# Shaping a minibinder for a RelE/ParE family toxin

The target is a type II toxin-antitoxin system toxin of the RelE/ParE family, from Flavobacteriia. The site combines an exposed strand with the neighboring helices, and a 68-residue minibinder lays its own strands against it.

Target sequence: MKSFSIRVLKSAVADLDEAYEYYTDINPKLGERFIKIVNATINDLKKYPYYQIRYDSFRMKVINKFPYVIHYTLDEKKQIVFIYGIRNSYQNPKKYPKV

Starting binder: SREEKREKLKKKALKLVRKAAKKEGFSSSAEVEFRFIGSSLFVTFELGSKNLSFNVQANENSGALEIL

The predicted pose of the binder on its target:
């Protein structure tokens, strides 16, 4: 059975880099733990991406143990998850990713 | 050296990503960006109005590169 492919928008890579730097400045091990859990969460989306739509066409997946959320959309025909943002859980919804 | 290891990793990652992009019906562009974030190497293509990245990592067991 074919799983979804993952494609990360450049803006989401920038989000990830910013968060990674934040945690790494606190403790290098914390930065490494953060990116490992993010990657594990993304890997789970490859297998099951059908979490509830939250706004517009976006779905959201909470990152375990960190106050961050993956914002993504699906292309079901092509079987692709498009990751638009990796944002702090407390971010103002007006600043959420848009298509 | 660390720089040499990173350049070899970029070359390997690019080959993997171009193959995946072609298989998915995306034409590869000449312009590609690389960004290392911890254990992840992101390879970014410009695709129309979007900039899309592939997350490339070494498999923990085999050491072979794979797209997450």
């Amino acid at each position: 059975m074919k799983s979804f492919s993952i494609r990360v928008l450049k803006s989401a890579v920038a989000d990830l880099d910013e968060a990674y730097e934040y945690y790494t400045d606190i403790n290098p091990k914390l930065g490494e733990r953060f990116i490992k859990i993010v990657n594990a969460t993304i890997n789970d989306l490859k297998k099951y991406p059908y979490y509830q739509i939250r706004y517009d066409s976006f779905r959201m997946k909470v990152i375990n143990k960190f106050p961050y959320v993956i914002h993504y959309t699906l292309d079901e025909k092509k079987q692709i998850v498009f990751i638009y943002g990796i944002r702090n859980s407390y971010q103002n919804p007006k600043k959420y990713p848009k298509v | 050296s660390r720089e040499e290891k990173r350049e070899k990793l970029k070359k390997k990652a690019l080959k993997l990503v171009r193959k995946a992009a072609k298989k998915e019906g995306f034409s590869s562009s000449a312009e590609v960006e690389f960004r290392f974030i911890g254990s992840s190497l992101f390879v970014t293509f410009e695709l129309g109005s979007k900039n899309l990245s592939f997350n490339v990592q070494a498999n923990e067991n085999s050491g072979a590169l794979e797209i997450l």

All structures and changes in binding described here come from computation, not experiment. Each candidate is made from the current lead, initially the starting binder, and compared with it. Substitutions are always in the binder.

## The binder's helix and third strand

Candidate 1. Binder E24, in the helix, hydrogen-bonds to target S5 and forms a salt bridge with target R7, while binder loop residue F26 rests against target I80. What do E24Q and F26W do together?

Result: Predicted binding is about the same, and the lead stands. Q24 hydrogen-bonds to target R7, and W26 finds no lasting contact. Binder L52 now leans on that arginine, while binder S53 loses a hydrogen bond to the backbone of target V8. Neither the salt bridge nor the I80 contact appears essential.

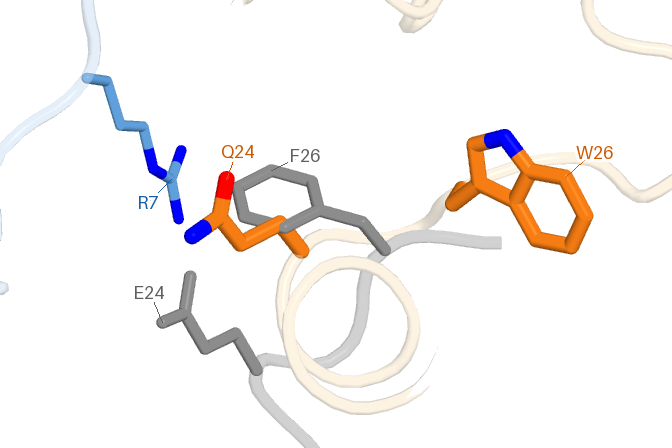
E24Q and F26W near target R7, with the old binder laid onto the new pose; old side chains are gray, new ones orange and target residues blue. Only one of the repeated predictions is pictured each time, with dashes for its possible hydrogen bonds; some don't hold up in repeat predictions, and the text doesn't count them.

Candidate 2. Binder F54, in the third strand, lies against target R7. How does F54W compare?

Result: Predicted affinity holds level, so the lead is unchanged. W54 also lies against the arginine, and binder K50 gains a hydrogen bond to target Y84. Either aromatic ring seems able to cover the long arginine side chain.

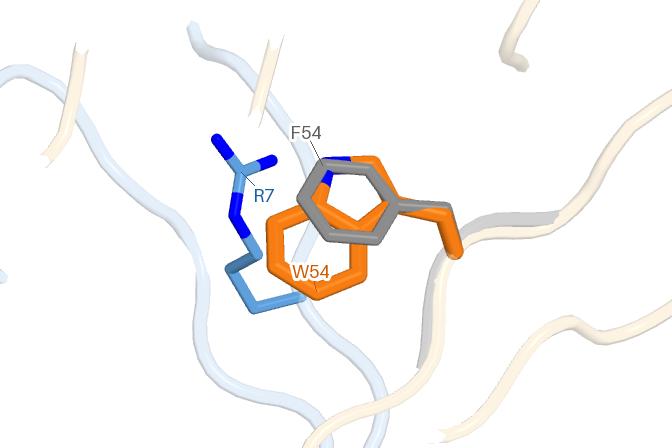
F54W beside target R7.

Candidate 3. Binder S53, in the third strand, pairs backbone to backbone with target V8, makes a further hydrogen bond to its backbone and packs against it. The terminal binder residue L68 touches target N39, I42 and N43. What follows from S53T with L68E?

Result: The candidate is less likely to bind, by the model, and is set aside. No reliable pose emerges. A branched threonine might crowd the paired strands, or glutamate might suit the surface around target I42 poorly, but the effects cannot be separated.

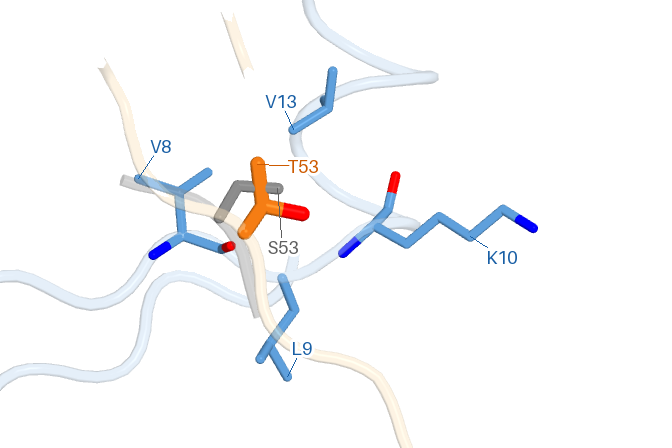
S53T with target V8, L9, K10 and V13.

Candidate 4. Binder K50, in the third strand, only grazes target Y84. What is the effect of K50V?

Result: Predicted binding hardly changes, and the lead stays. V50 makes no consistent contact, suggesting that the lysine contributes little.

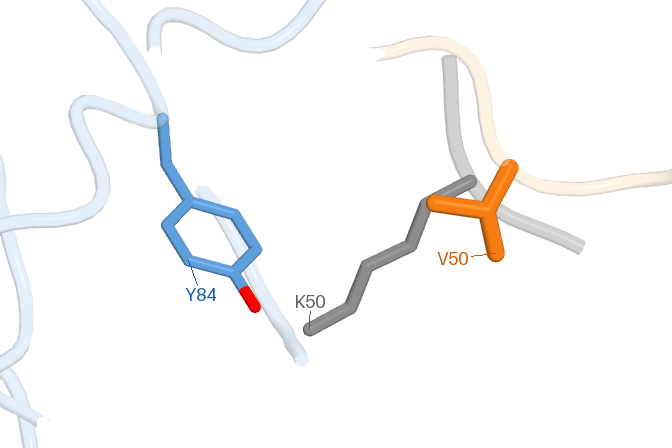
K50V near target Y84.

## Charged contacts and the rim

Candidate 5. Binder E24 contacts target S5 and R7. Binder R35, in the first strand, packs against target V13 and D17 and forms a salt bridge with the aspartate. What happens with E24D and R35K?

Result: The pair is predicted to bind more tightly and becomes the current lead. Both salt bridges survive, though the contacts of these positions with target S5 and V13 go. Binder K50 gains a hydrogen bond to target Y84, and binder S53 loses its extra one to target V8. Shorter side chains may hold the same charges more comfortably, but neither substitution can be credited alone.

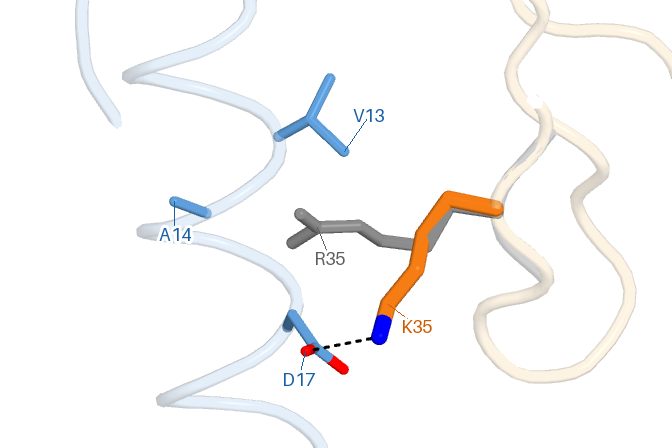
R35K with target V13, A14 and D17.

Candidate 6. Binder E60 sits in a loop and brushes target K36. How does E60A fare?

Result: The complex is predicted to be about as stable, and the lead is retained. A60 has no persistent contact. The opposite charges were probably too loosely associated to matter.

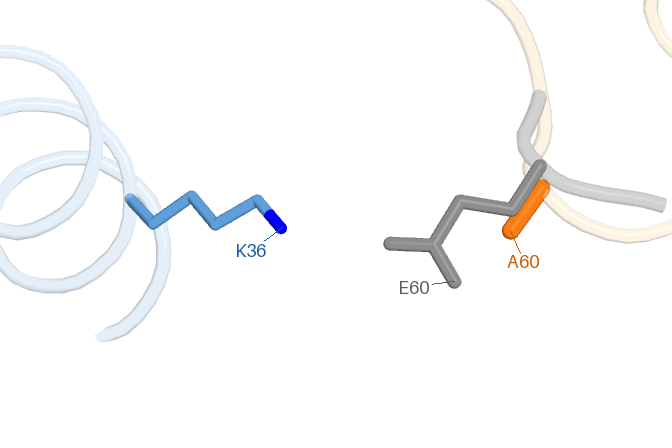
E60A near target K36.

## The second strand and its surroundings

Candidate 7. Binder F42, in the second strand, nestles against target V8, V13 and L16. What does F42P do?

Result: Predicted affinity falls sharply, and the substitution is dropped. The model cannot place the binder with confidence. Proline removes the ring from a hydrophobic patch and, lacking a backbone NH, may also disrupt the binder's sheet.

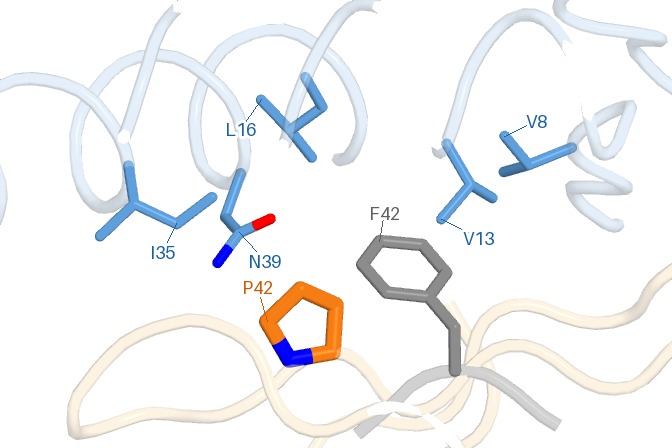
F42P laid onto the earlier design's pose, with target V8, V13, L16, I35 and N39.

Candidate 8. Binder N55, in the third strand, hydrogen-bonds to target N39. What comes of N55T?

Result: By the model, the candidate is about as likely to bind, and the lead stays. T55 merely skims target V8. The hydrogen bond is gone, as is the packing of binder L68 on target N39, I42 and N43. The contacts do not explain why these losses cost so little.

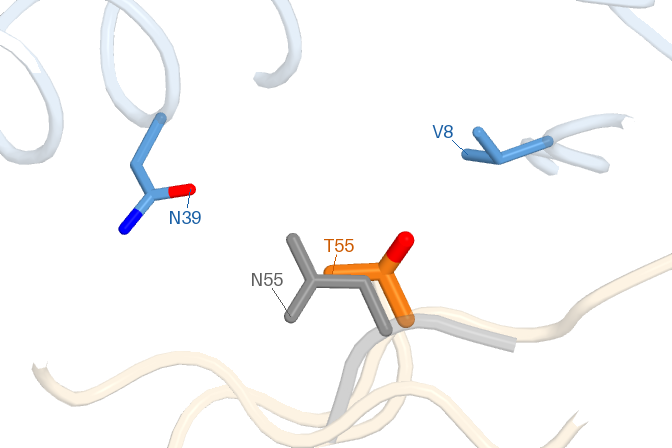
N55T with target V8 and N39.

Candidate 9. Binder F42 covers the patch formed by target V8, V13 and L16. What is the effect of F42K?

Result: Predicted binding is far weaker, so phenylalanine stays. Again there is no dependable pose. Lysine keeps a normal backbone but would bring a charge among nonpolar residues. Taken with proline, this suggests that the hydrophobic side chain itself matters.

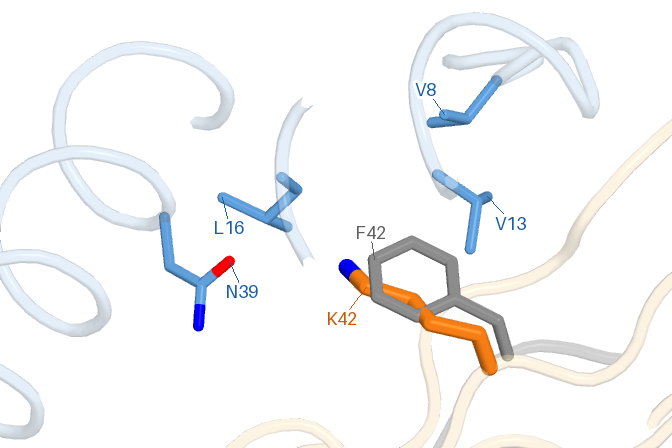
F42K with target V8, V13, L16 and N39.

Candidate 10. In the current lead, binder Q57 of the third strand has only a faint contact with target N39. How does Q57F compare?

Result: Predicted affinity is essentially unchanged, as is the lead. F57 does not settle against the target, so the ring apparently has no useful surface within reach.

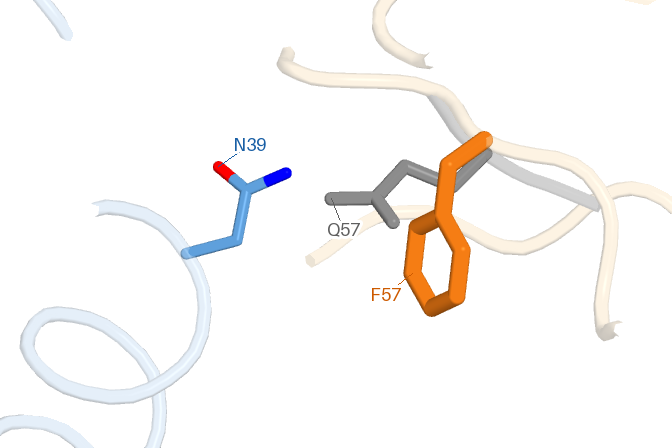
Q57F near target N39.

Candidate 11. Binder loop residue E60 lightly touches target K36. What does E60D change?

Result: The candidate is predicted to bind about as tightly and is not adopted. D60 keeps the charge but holds no regular contact. With alanine also neutral in effect, this position looks peripheral.

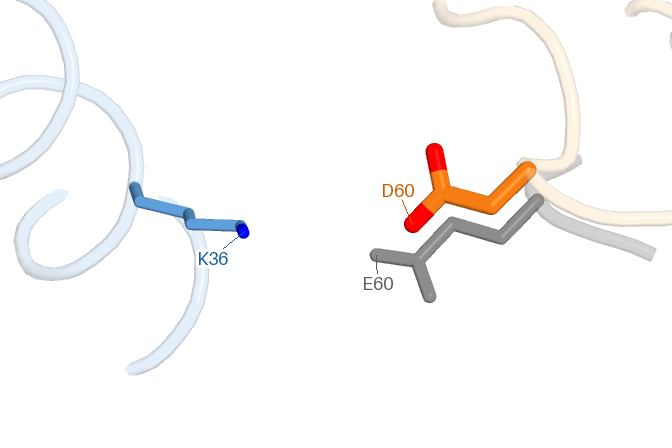
E60D near target K36.

Candidate 12. Binder F54 rests on target R7, and binder Q57 grazes target N39. What do F54E and Q57S do together?

Result: The pair is predicted to destabilize the complex and is discarded. E54 packs against target R7 and adds a salt bridge, while S57 makes no lasting contact. Binder S39 gains a hydrogen bond to target E32 and binder S53 regains one to target V8, but binder L68 leaves target N43. An exposed salt bridge may not repay the loss of an aromatic ring, although Q57S could share the responsibility.

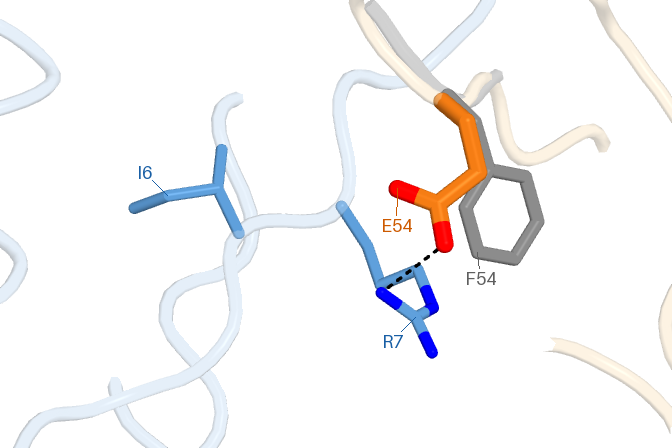
F54E with target I6 and R7.

## The helical face and the paired strands

Candidate 13. Binder I37, in the first strand, packs against target L16, D17 and Y20 along a helix. What happens with I37E?

Result: The candidate is much less likely to bind, by the model, and the lead stands. Its pose is uncertain. Glutamate would put a negative charge beside target D17 and remove nonpolar cover from target L16 and Y20, both probably costly.

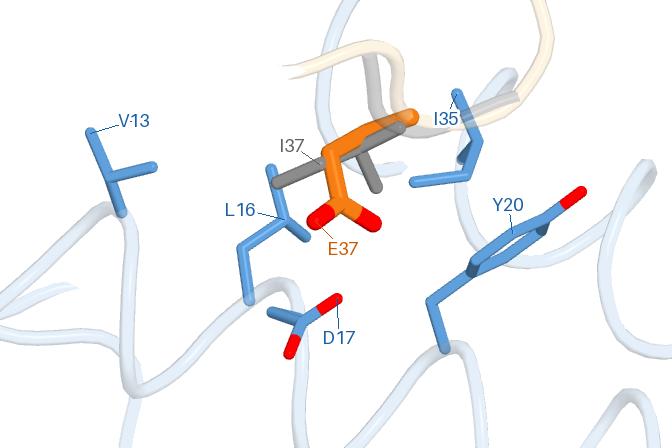
I37E with target V13, L16, D17, Y20 and I35.

Candidate 14. Starting again from binder I37 against target L16, D17 and Y20, how does I37F fare?

Result: Predicted affinity falls, and isoleucine stays. F37 keeps those neighbors and also reaches target V13 and I35. The backbone of binder G38 gains a hydrogen bond to target Y20, while binder K50 loses its bond to target Y84. Wider contact need not mean better fit, and the ring may be too bulky here.

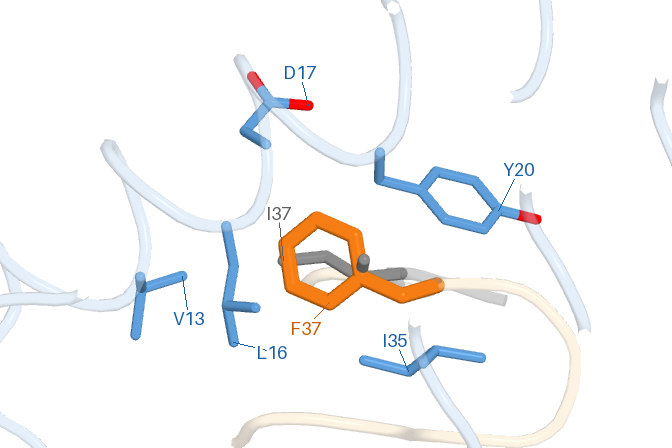
I37F with target V13, L16, D17, Y20 and I35.

Candidate 15. In the current lead, binder S53 pairs with the backbone of target V8 and packs against that residue. What does S53A do?

Result: Predicted binding is stronger, making this the current lead. A53 preserves both the pairing and the packing, and binder K35 now touches target V13. The serine hydroxyl had no steady partner on the target, so a plain methyl group probably suits this nonpolar spot better.

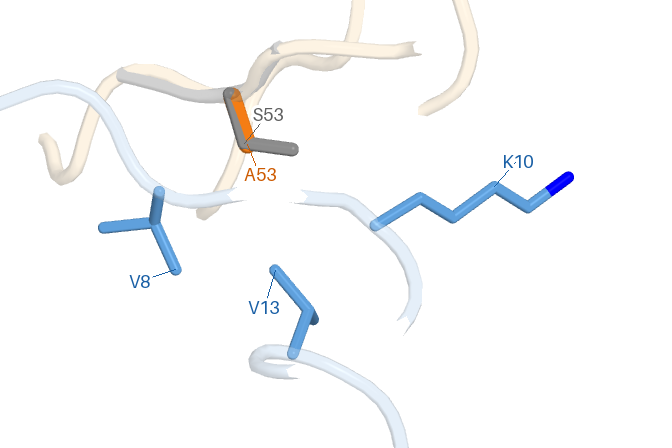
S53A with target V8, K10 and V13.

Candidate 16. Binder A53 has backbone and packing contacts with target V8. What follows from A53G?

Result: The candidate is predicted to bind far more weakly, and alanine is kept. G53 still pairs with the target backbone but no longer packs on V8, and binder T44 loses contact with target K10. Removing the methyl group likely leaves a gap, and glycine's flexibility may loosen the strand.

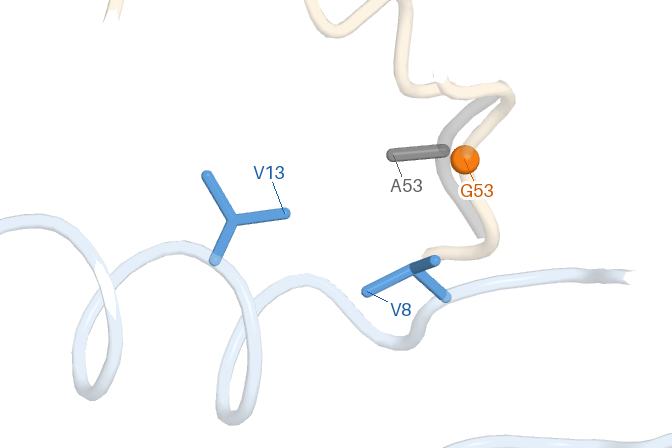
A53G with target V8 and V13.

Candidate 17. Binder I37 sits against target L16, D17 and Y20. How does I37M compare?

Result: The substitution is predicted to destabilize the complex and is not carried forward. Like phenylalanine, M37 extends to target V13 and I35, and binder G38 hydrogen-bonds to target Y20. Binder K35 loses contact with target V13. Hydrophobicity alone seems insufficient, and isoleucine's compact, strand-favoring shape may be what fits.

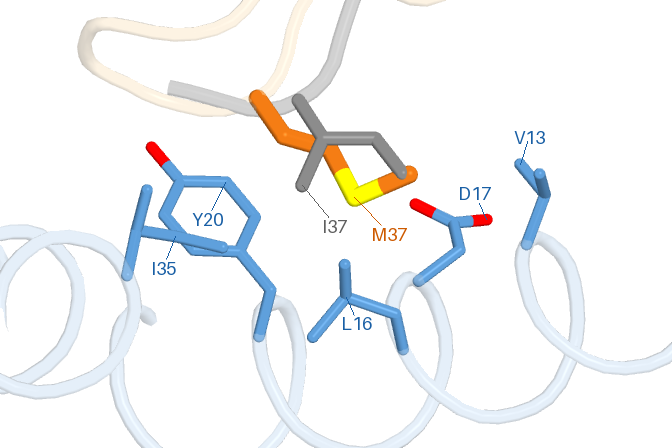
I37M with target V13, L16, D17, Y20 and I35.

Candidate 18. At the end of the binder chain, L68 lies against target N39, I42 and N43. What is the effect of L68I?

Result: Predicted binding is weaker, so leucine remains. I68 makes only glancing contact with target I6, N39 and K46. Branching nearer the backbone may keep it from settling on the helix. Yet the N55T candidate loses the leucine's packing at little predicted cost, so this explanation is tentative.

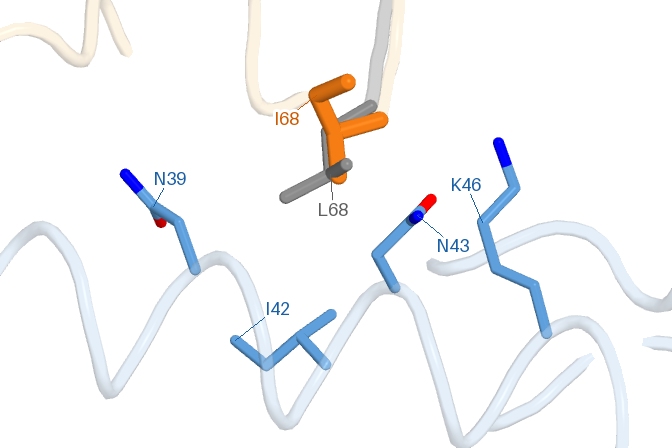
L68I with target N39, I42, N43 and K46.

Candidate 19. Binder T44, in the second strand, packs against target K10. What comes of T44I?

Result: Predicted affinity rises greatly, and the candidate becomes the current lead. I44 packs on the same lysine, joined by binder E46. Binder N51 trades its backbone-to-backbone bond with target K10 for another hydrogen bond to that backbone. Isoleucine keeps threonine's strand-favoring branch while likely giving better nonpolar cover to the lysine's hydrocarbon stem.

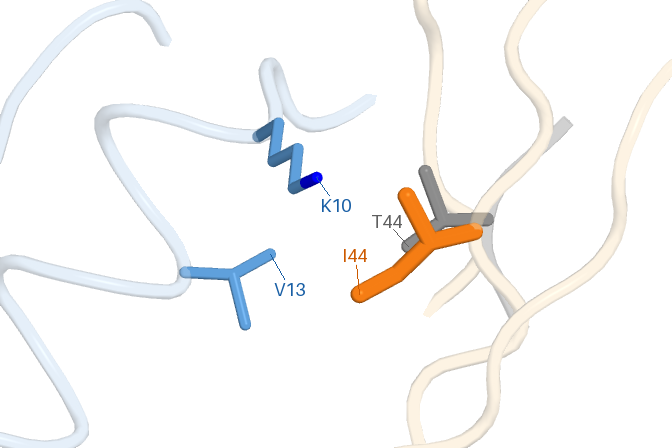
T44I with target K10 and V13.

## What the target wants from a binder

The best design is candidate 19, which carries E24D, R35K, S53A and T44I. It is predicted to bind far more tightly than the starting binder, and its interface is modelled with confidence.

Final binder: SREEKREKLKKKALKLVRKAAKKDGFSSSAEVEFKFIGSSLFVIFELGSKNLAFNVQANENSGALEIL

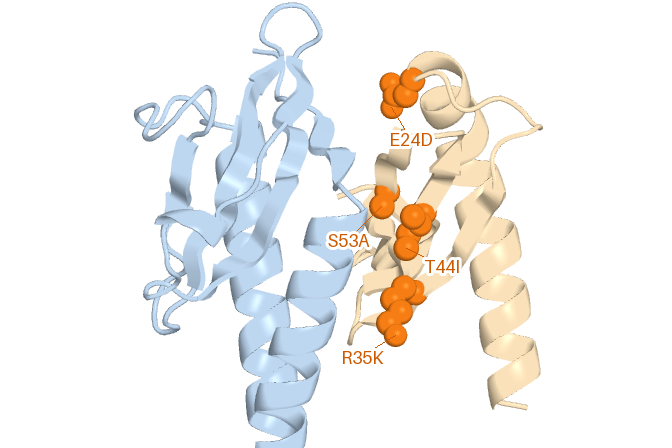
The whole final complex, with the target pale blue, the binder pale orange and the side chains that differ from the start as orange spheres.

The predictions favor a closely fitted nonpolar center beside a pair of joined strands. Binder F42 covers target V8, V13 and L16, and binder I37 fits against target L16, D17 and Y20. Binder position 53 pairs with the backbone of target V8 and does best with alanine's small methyl group. Isoleucine at binder position 44 covers target K10.

Around that center, the favored design matches the target's charges: binder D24 with target R7, binder K35 with target D17, and binder E33 and E46 with target K10. An aromatic residue at binder position 54 suits target R7, and leucine is preferred to isoleucine at binder position 68. Binder positions 50, 55, 57 and 60 tolerate the single substitutions tried, with no predicted gain.

The predictions argue against proline or lysine at binder position 42, glycine at 53, and glutamate or a longer hydrophobic side chain at 37. On this target, additional contacts alone do not ensure stronger predicted binding, and the shape and polarity of the central side chains appear to count for more.